# A helical minibinder against ribosomal protein uL23

The binder covers a surface of uL23 where aromatic and aliphatic side chains lie among exposed backbone groups of helices, a strand and loops. The target is large ribosomal subunit protein uL23 from a Candidatus Woesearchaeota archaeon, and the minibinder has 67 residues. Every structure and binding outcome here is a prediction, with nothing measured experimentally.

Target sequence: MAATKRTEKGGEPPAKKEERVPIALDPYTIIKHPLSTEKGVRLMEAENKLLFVIDANATKRDVKTAIEKLYAAKVRNVNTFIQYGQKRAYVTFSAETPAINVATNLGLI

Starting binder: SAEGMSEEEIKFTIRFYLYAALNQEDPEEEIRYVKKLLKKRGFKKYEPFIEKTIREVRRELKKRRAQ

Modelled complex:
């Protein structure tokens, strides 16, 4: 229940059903999809990074939290930028989380 | 296609969302949620690929549980 019932005002315990998650904190809203480009593959191997298209309003912190929630991964750093009309992020994983392992678990390779 | 995405980007998106289920507390519930999400976001036309990907994810779940 990742995206429903975002109420701080409703204060009701989630015991009856849905977890309160603001739409901006929903991992599937924050992380739109990975990109598998030639540069991205080189950076995965050389710098332990993966490239994602992200929500235009997502912060580096939003991206880190979302990735760690979705993929059980430790994120060391996030760099965001605009390219081709999209907000994108390189996510650098900690050494204990090789980017190649994350890509394999995601089915990118 | 979903909102000006290339077919490759669409396939990456479908795989990306569905494979996230492998890392969730209740993978089958996550698969159901993601399937609905993908259809709402305009991926319904790719339902055969979505179903194929779900089968791949379930196969991987079975392999991980057998270890």
């Amino acid at each position: 229940m990742a995206a429903t019932k975002r109420t701080e005002k409703g204060g009701e315990p989630p015991a009856k059903k849905e977890e309160r998650v603001p739409i901006a904190l929903d991992p599937y809203t924050i992380i739109k999809h990975p990109l598998s480009t030639e540069k991205g593959v080189r950076l995965m191997e050389a710098e332990n990074k993966l490239l994602f298209v992200i929500d235009a309003n997502a912060t580096k912190r939003d991206v880190k939290t979302a990735i760690e929630k979705l993929y059980a991964a430790k994120v060391r750093n996030v760099n965001t930028f605009i390219q081709y009309g999209q907000k994108r992020a390189y996510v650098t994983f900690s050494a204990e989380t090789p980017a190649i392992n994350v890509a394999t678990n995601l089915g990118l390779i | 296609s979903a909102e000006g995405m290339s077919e490759e980007e669409i396939k990456f998106t479908i795989r990306f969302y569905l494979y996230a289920a492998l890392n969730q507390e209740d993978p089958e519930e996550e698969i159901r949620y993601v399937k609905k999400l993908l259809k709402k976001r305009g991926f319904k036309k790719y339902e055969p690929f979505i179903e194929k990907t779900i089968r791949e994810v379930r196969r991987e779940l079975k392999k991980r549980r057998a270890q």

The binder's first helix runs past the target's Pro34, Tyr71 and Leu106, while its second rests against target Tyr28. Mutations are always in the binder, and each trial is compared with its parent, the best design so far.

## Trial 1: K11R/F16M

Binder Lys11 has no stable contact, while Phe16 sits among the target's Ile31, Pro34, Phe52, Tyr71 and Leu106. The variant scores above the starting design and becomes the parent. The pose shifts, and Met16 keeps those partners and adds target His33, while Arg11 stays free. Flexible methionine may suit this hydrophobic pocket, but the mutations are not separated.

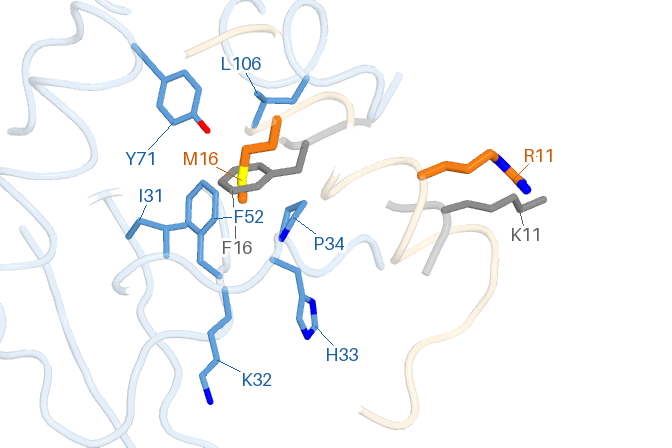
F16M/K11R near target Pro34, Phe52 and Tyr71, with old side chains gray, new ones orange and target residues blue. Each close-up shows one of several predicted models, with close polar atoms joined by dashes; the text goes by what most predictions agree on, which may be fewer bonds.

## Trial 2: Y17H/A20G/N23M

Binder Tyr17 hydrogen-bonds to the target backbone at Tyr28, Ile31 and Lys32. Ala20 touches target Tyr28, Leu70 and Tyr71, and Asn23 has no lasting partner. This combination scores far below the parent. No reliable pose emerges, so the contacts cannot identify a cause.

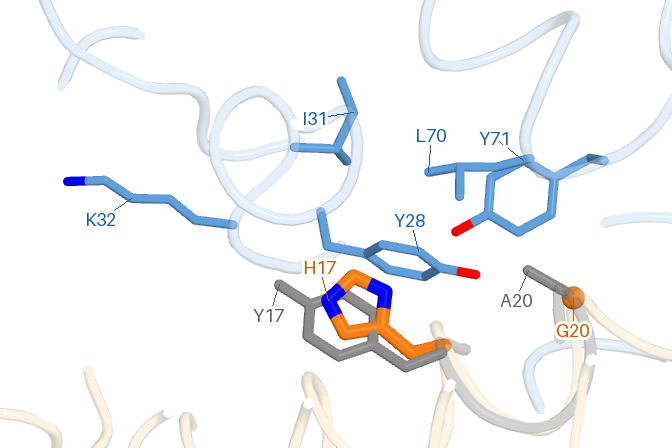
Y17H/A20G with target Tyr28, Lys32 and Tyr71.

## Trial 3: R15K/Y19H/A20L

Binder Arg15 and Tyr19 both hydrogen-bond to target Asn105, and Ala20 faces target Tyr28, Leu70 and Tyr71. The result is a score far below the parent's. Both bonds disappear in a shifted pose, although Leu20 keeps alanine's neighbors. Lost polar contacts and extra bulk at position 20 may both contribute.

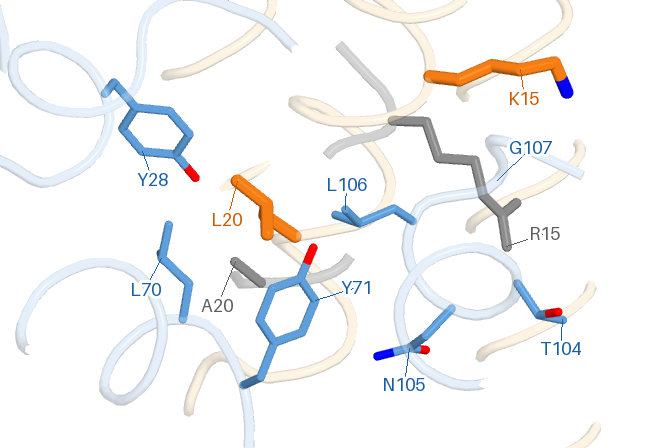
A20L/R15K with target Tyr28, Tyr71 and Asn105.

## Trial 4: M16F/R41L

Binder Met16 fills the hydrophobic pocket, and Arg41 hydrogen-bonds to the backbone of target Lys32. The pair scores far below the parent, and its placement is uncertain. Phenylalanine fits the starting design, so suspicion falls on Leu41, whose side chain cannot donate a hydrogen bond.

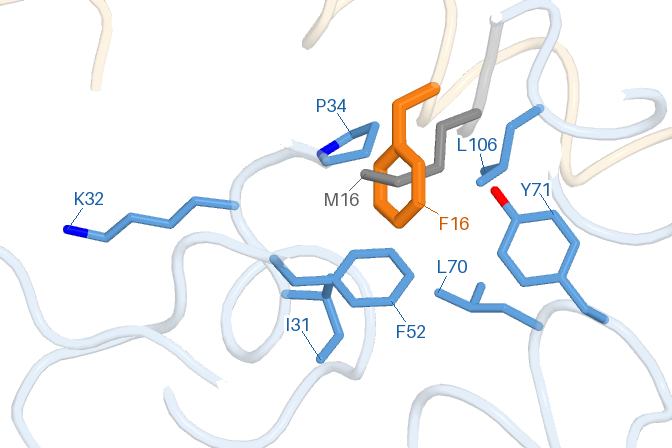
M16F with target Pro34, Phe52 and Tyr71.

## Trial 5: E29Q/Y33M

Binder Glu29 has no steady partner, whereas Tyr33 hydrogen-bonds to target Asp26 and lies against Tyr28. Together the mutations score below the parent. Gln29 remains free and Met33 keeps only the Tyr28 contact, suggesting that the bond to Asp26 is useful.

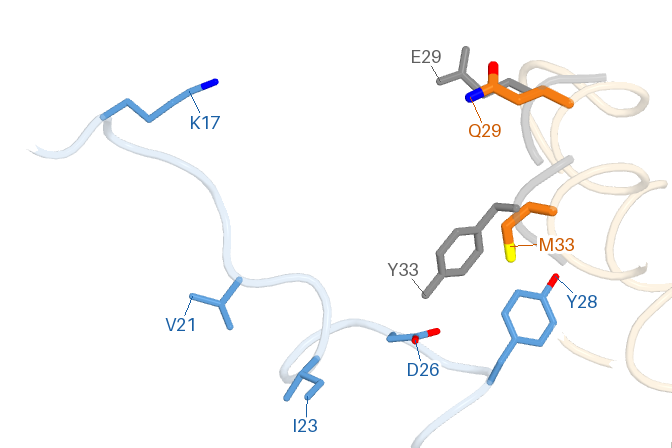
Y33M/E29Q with target Asp26 and Tyr28.

## Trial 6: A20S/V34R

Binder Ala20 and Val34 both touch target Tyr28. Replacing them gives a score far below the parent's, without a dependable pose. Added size and polarity beside the aromatic ring could be responsible, at either position.

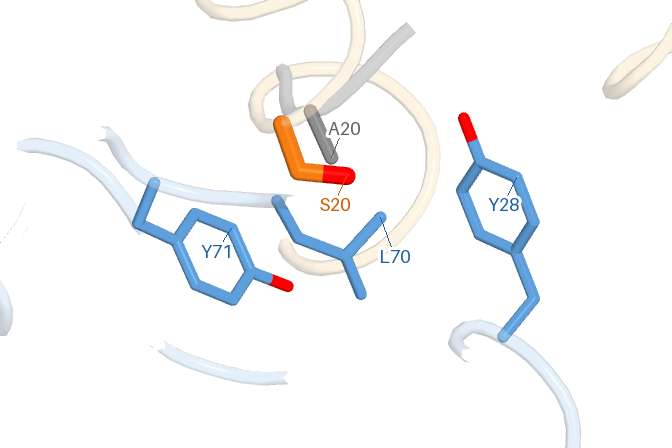
A20S, overlaid on the parent's pose, with target Tyr28, Leu70 and Tyr71.

## Trial 7: M16F/D26N

Binder Met16 occupies the pocket, and the binder's loop residue Asp26 has no stable contact. The variant scores level with the parent, which is kept. Phe16 reaches target Ile67 and Leu70 but misses His33, and Asn26 stays free. The pocket apparently accepts either hydrophobic residue, which strengthens the case against R41L in trial 4.

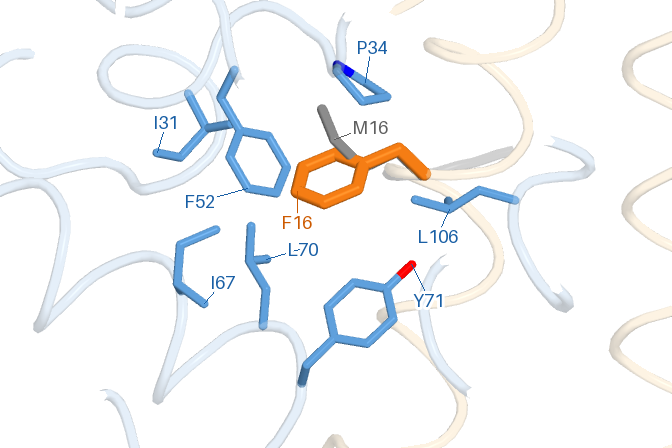
M16F with target Phe52, Ile67 and Leu70.

## Trial 8: Y19R/R41F

Binder Tyr19 lies against target Tyr71 and bonds to Asn105, while Arg41 bonds to the target's Lys32 backbone. This design scores below the parent. Arg19 reaches the Asn105 backbone but leaves Tyr71, and Phe41 only grazes target Tyr28 and Thr29. Losing either the aromatic packing or the Lys32 bond could explain the drop.

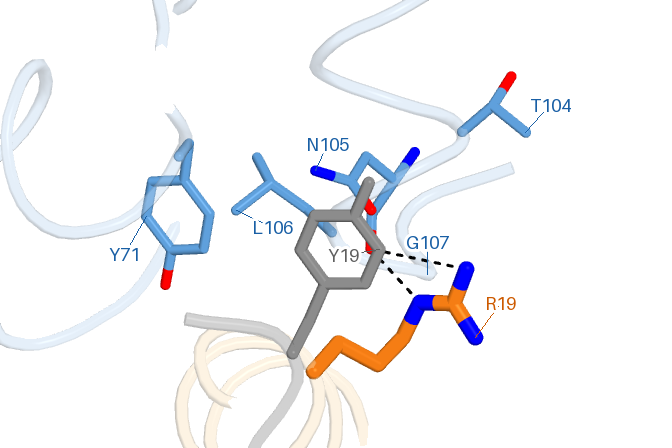
Y19R with target Tyr71, Asn105 and Leu106.

## Trial 9: F12Q/A20G/E30D

Binder Phe12 covers target Pro34, Ser36, Gly107 and Leu108. Ala20 touches target Tyr28, Leu70 and Tyr71, and Glu30 hydrogen-bonds to Tyr28. The variant scores far above the parent and replaces it.

Gln12 retains only Leu108, Gly20 makes little contact, and Asp30 both bonds to and packs against Tyr28. Binder Asn23 gains a bond to the target's Leu70 backbone. Smaller side chains may let the helices settle better, though no mutation can be credited alone. A20G also appears in trial 2, so its context evidently matters.

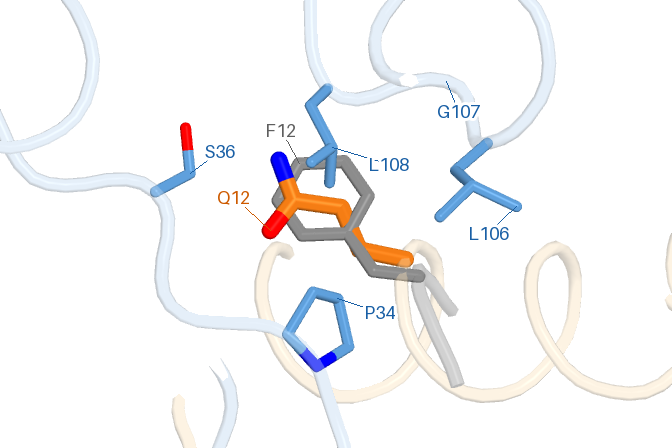
F12Q with target Pro34, Ser36 and Leu108.

## Trial 10: Y19H/Y33H

Binder Tyr19 contacts target Tyr71, Asn105 and Leu106, and Tyr33 contacts target Asp26 and Tyr28. The two histidines score below the parent. His33 preserves its predecessor's contacts, but His19 merely touches Asn105 without a hydrogen bond. The shorter reach at position 19 is the likelier cost.

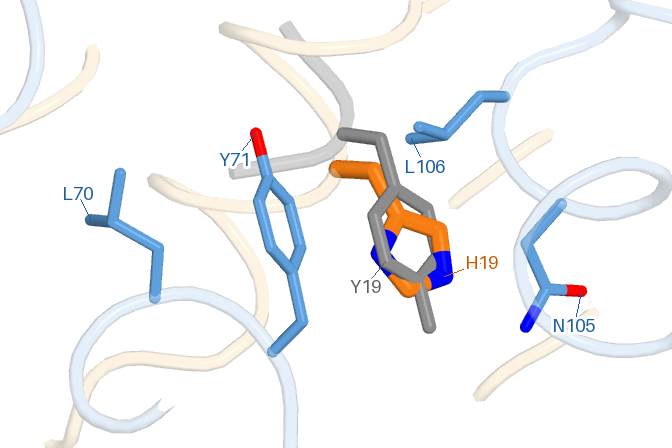
Y19H with target Tyr71, Asn105 and Leu106.

## Trial 11: T13F/M16E/R41E

Binder Thr13 touches target His33, Met16 sits in the pocket, and Arg41 bonds to the target's Lys32 backbone. The score falls far below the parent's, and no convincing pose is found. Burying a charge at position 16 and removing the donor at 41 are both plausible causes.

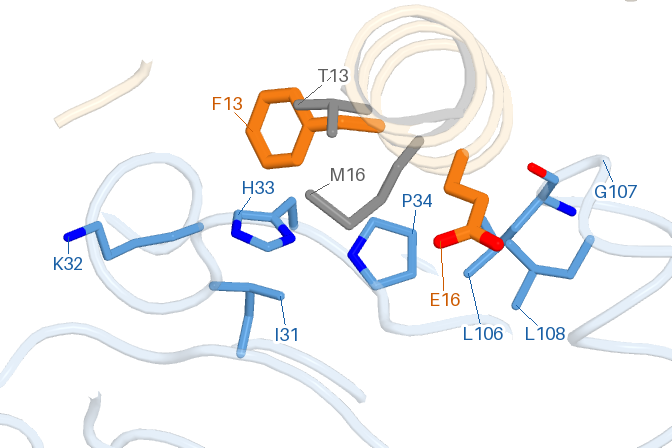
M16E/T13F, overlaid on the parent's pose, with target His33, Pro34 and Leu106.

## Trial 12: M16A/Y19V/R64K

Binder Met16 fills the pocket, while Tyr19 and the third helix's Arg64 hydrogen-bond to target Asn105. These mutations score below the parent. Ala16 packs only against target Pro34, and Val19 loses Asn105, although Lys64 keeps its bond. Several binder bonds to the target's Ile31 and Lys32 backbone also vanish. An underfilled pocket probably contributes.

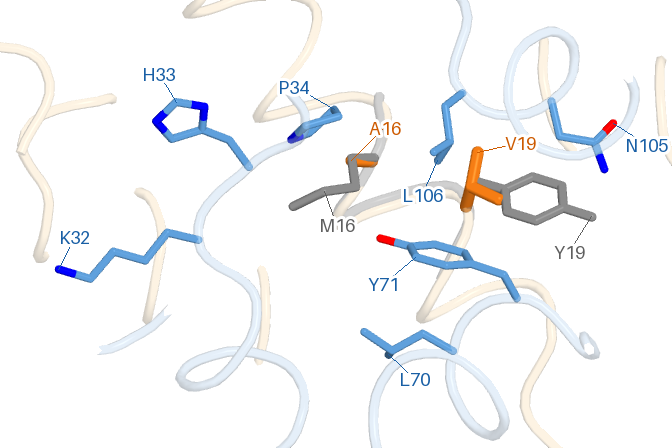
M16A/Y19V with target Pro34, Tyr71 and Asn105.

## Trial 13: G20I/A21L

Binder Gly20 lies lightly against target Tyr28, Leu70 and Tyr71, and Ala21 touches Tyr28 and bonds to it through the backbone. The variant scores far below the parent. With no trustworthy pose, crowding is only an inference, but it fits the earlier trials that enlarge position 20.

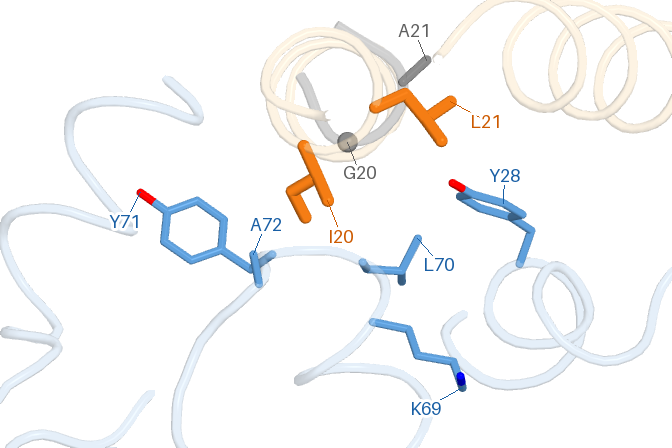
G20I/A21L with target Tyr28, Leu70 and Tyr71.

## Trial 14: Y17H/A21V

Binder Tyr17 bonds to the target backbone at Tyr28, Ile31 and Lys32, and Ala21 rests on Tyr28. This pair scores above the parent and is carried forward. His17 keeps the Tyr28 and Lys32 bonds, Val21 packs against Tyr28, and binder Leu37 gains target Thr29. A smaller ring beside a slightly larger aliphatic group may fit better, though the contacts do not clearly explain the gain. Y17H is evidently tolerated in this setting, despite trial 2.

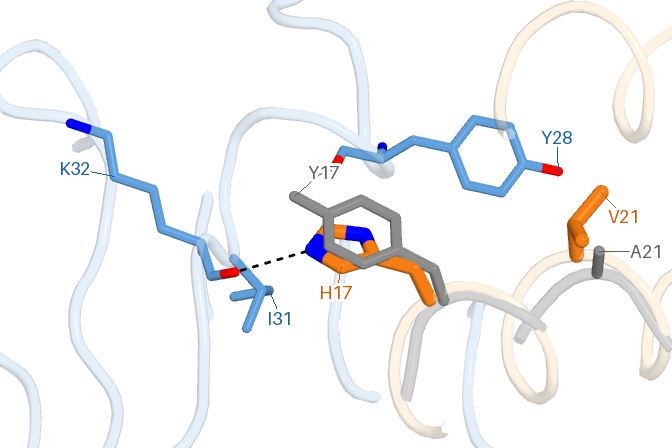
Y17H/A21V with target Tyr28, Ile31 and Lys32.

## Trial 15: Q12L/G20S/D30F

Binder Gln12 touches target Leu108, Gly20 sits near target Leu70 and Tyr71, and Asp30 bonds to target Tyr28. The combination scores far below the parent and cannot be placed with confidence. Phe30 cannot make aspartate's hydrogen bond, and Ser20 may crowd the interface, but the effects are not separable.

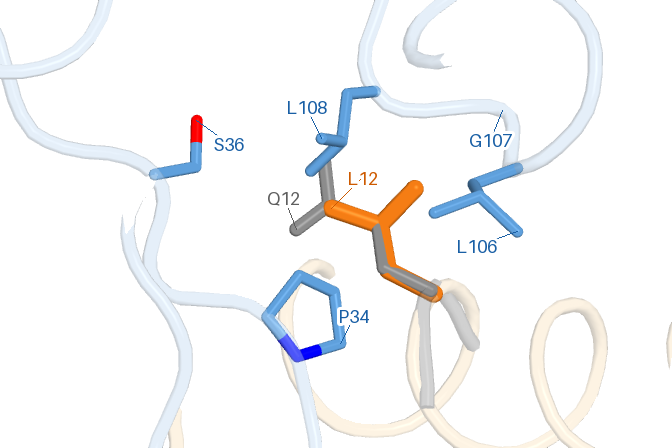
Q12L with target Pro34, Gly107 and Leu108.

## Trial 16: E60L/R64Q

On the binder's third helix, Glu60 has no stable target contact and Arg64 hydrogen-bonds to target Asn105. The variant scores far below the parent. Neither new residue holds a contact. Since lysine preserves the bond in trial 12, a long, basic donor may be needed, although one lost bond hardly explains so large a drop.

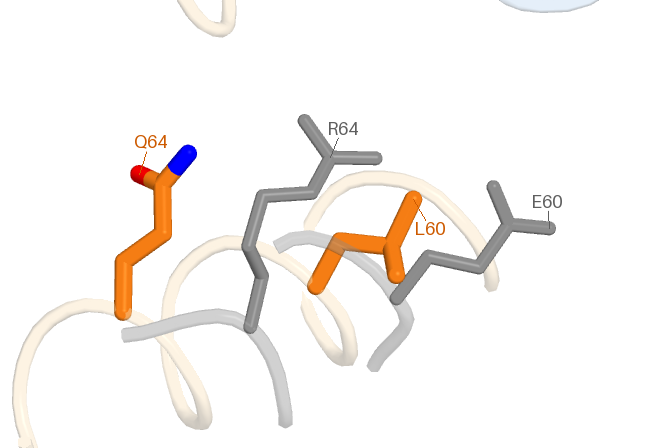
R64Q/E60L, with the parent overlaid on the new pose and no target residue near enough to draw.

## The final design

The best design comes from trial 14 and carries K11R/F12Q/F16M/Y17H/A20G/A21V/E30D. It scores far above the starting binder, with a confidently predicted interface.

Final sequence: SAEGMSEEEIRQTIRMHLYGVLNQEDPEEDIRYVKKLLKKRGFKKYEPFIEKTIREVRRELKKRRAQ

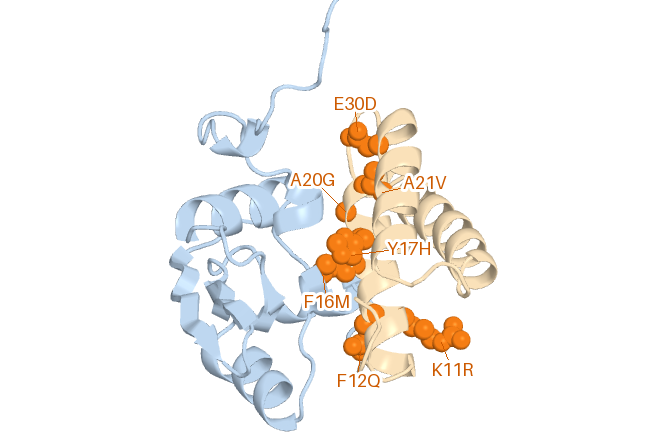
The final complex, with the target pale blue, the binder pale orange and mutated side chains as orange spheres.

## What this target wants

The predictions favor a substantial hydrophobic residue, methionine or phenylalanine, at binder position 16, in the pocket lined by target Ile31, Pro34, Phe52, Tyr71 and Leu106. Binder position 20 does best very small, with glycine in the best design. Around target Tyr28, the favored arrangement combines packing from binder Val21, Val34 and Leu37 with a hydrogen bond from Asp30.

Polar contacts flank this core. Binder His17 and Arg41 bond to the target backbone around Lys32, and Tyr33 reaches target Asp26. Binder Arg15, Tyr19 and Arg64 converge on target Asn105, with Tyr19 also covering Tyr71.

The predictions disfavor anything larger than alanine at binder position 20, a charged or tiny residue at 16, replacing Tyr19, and removing the long donors at 41 and 64. Because every trial combines mutations, these preferences remain inferences.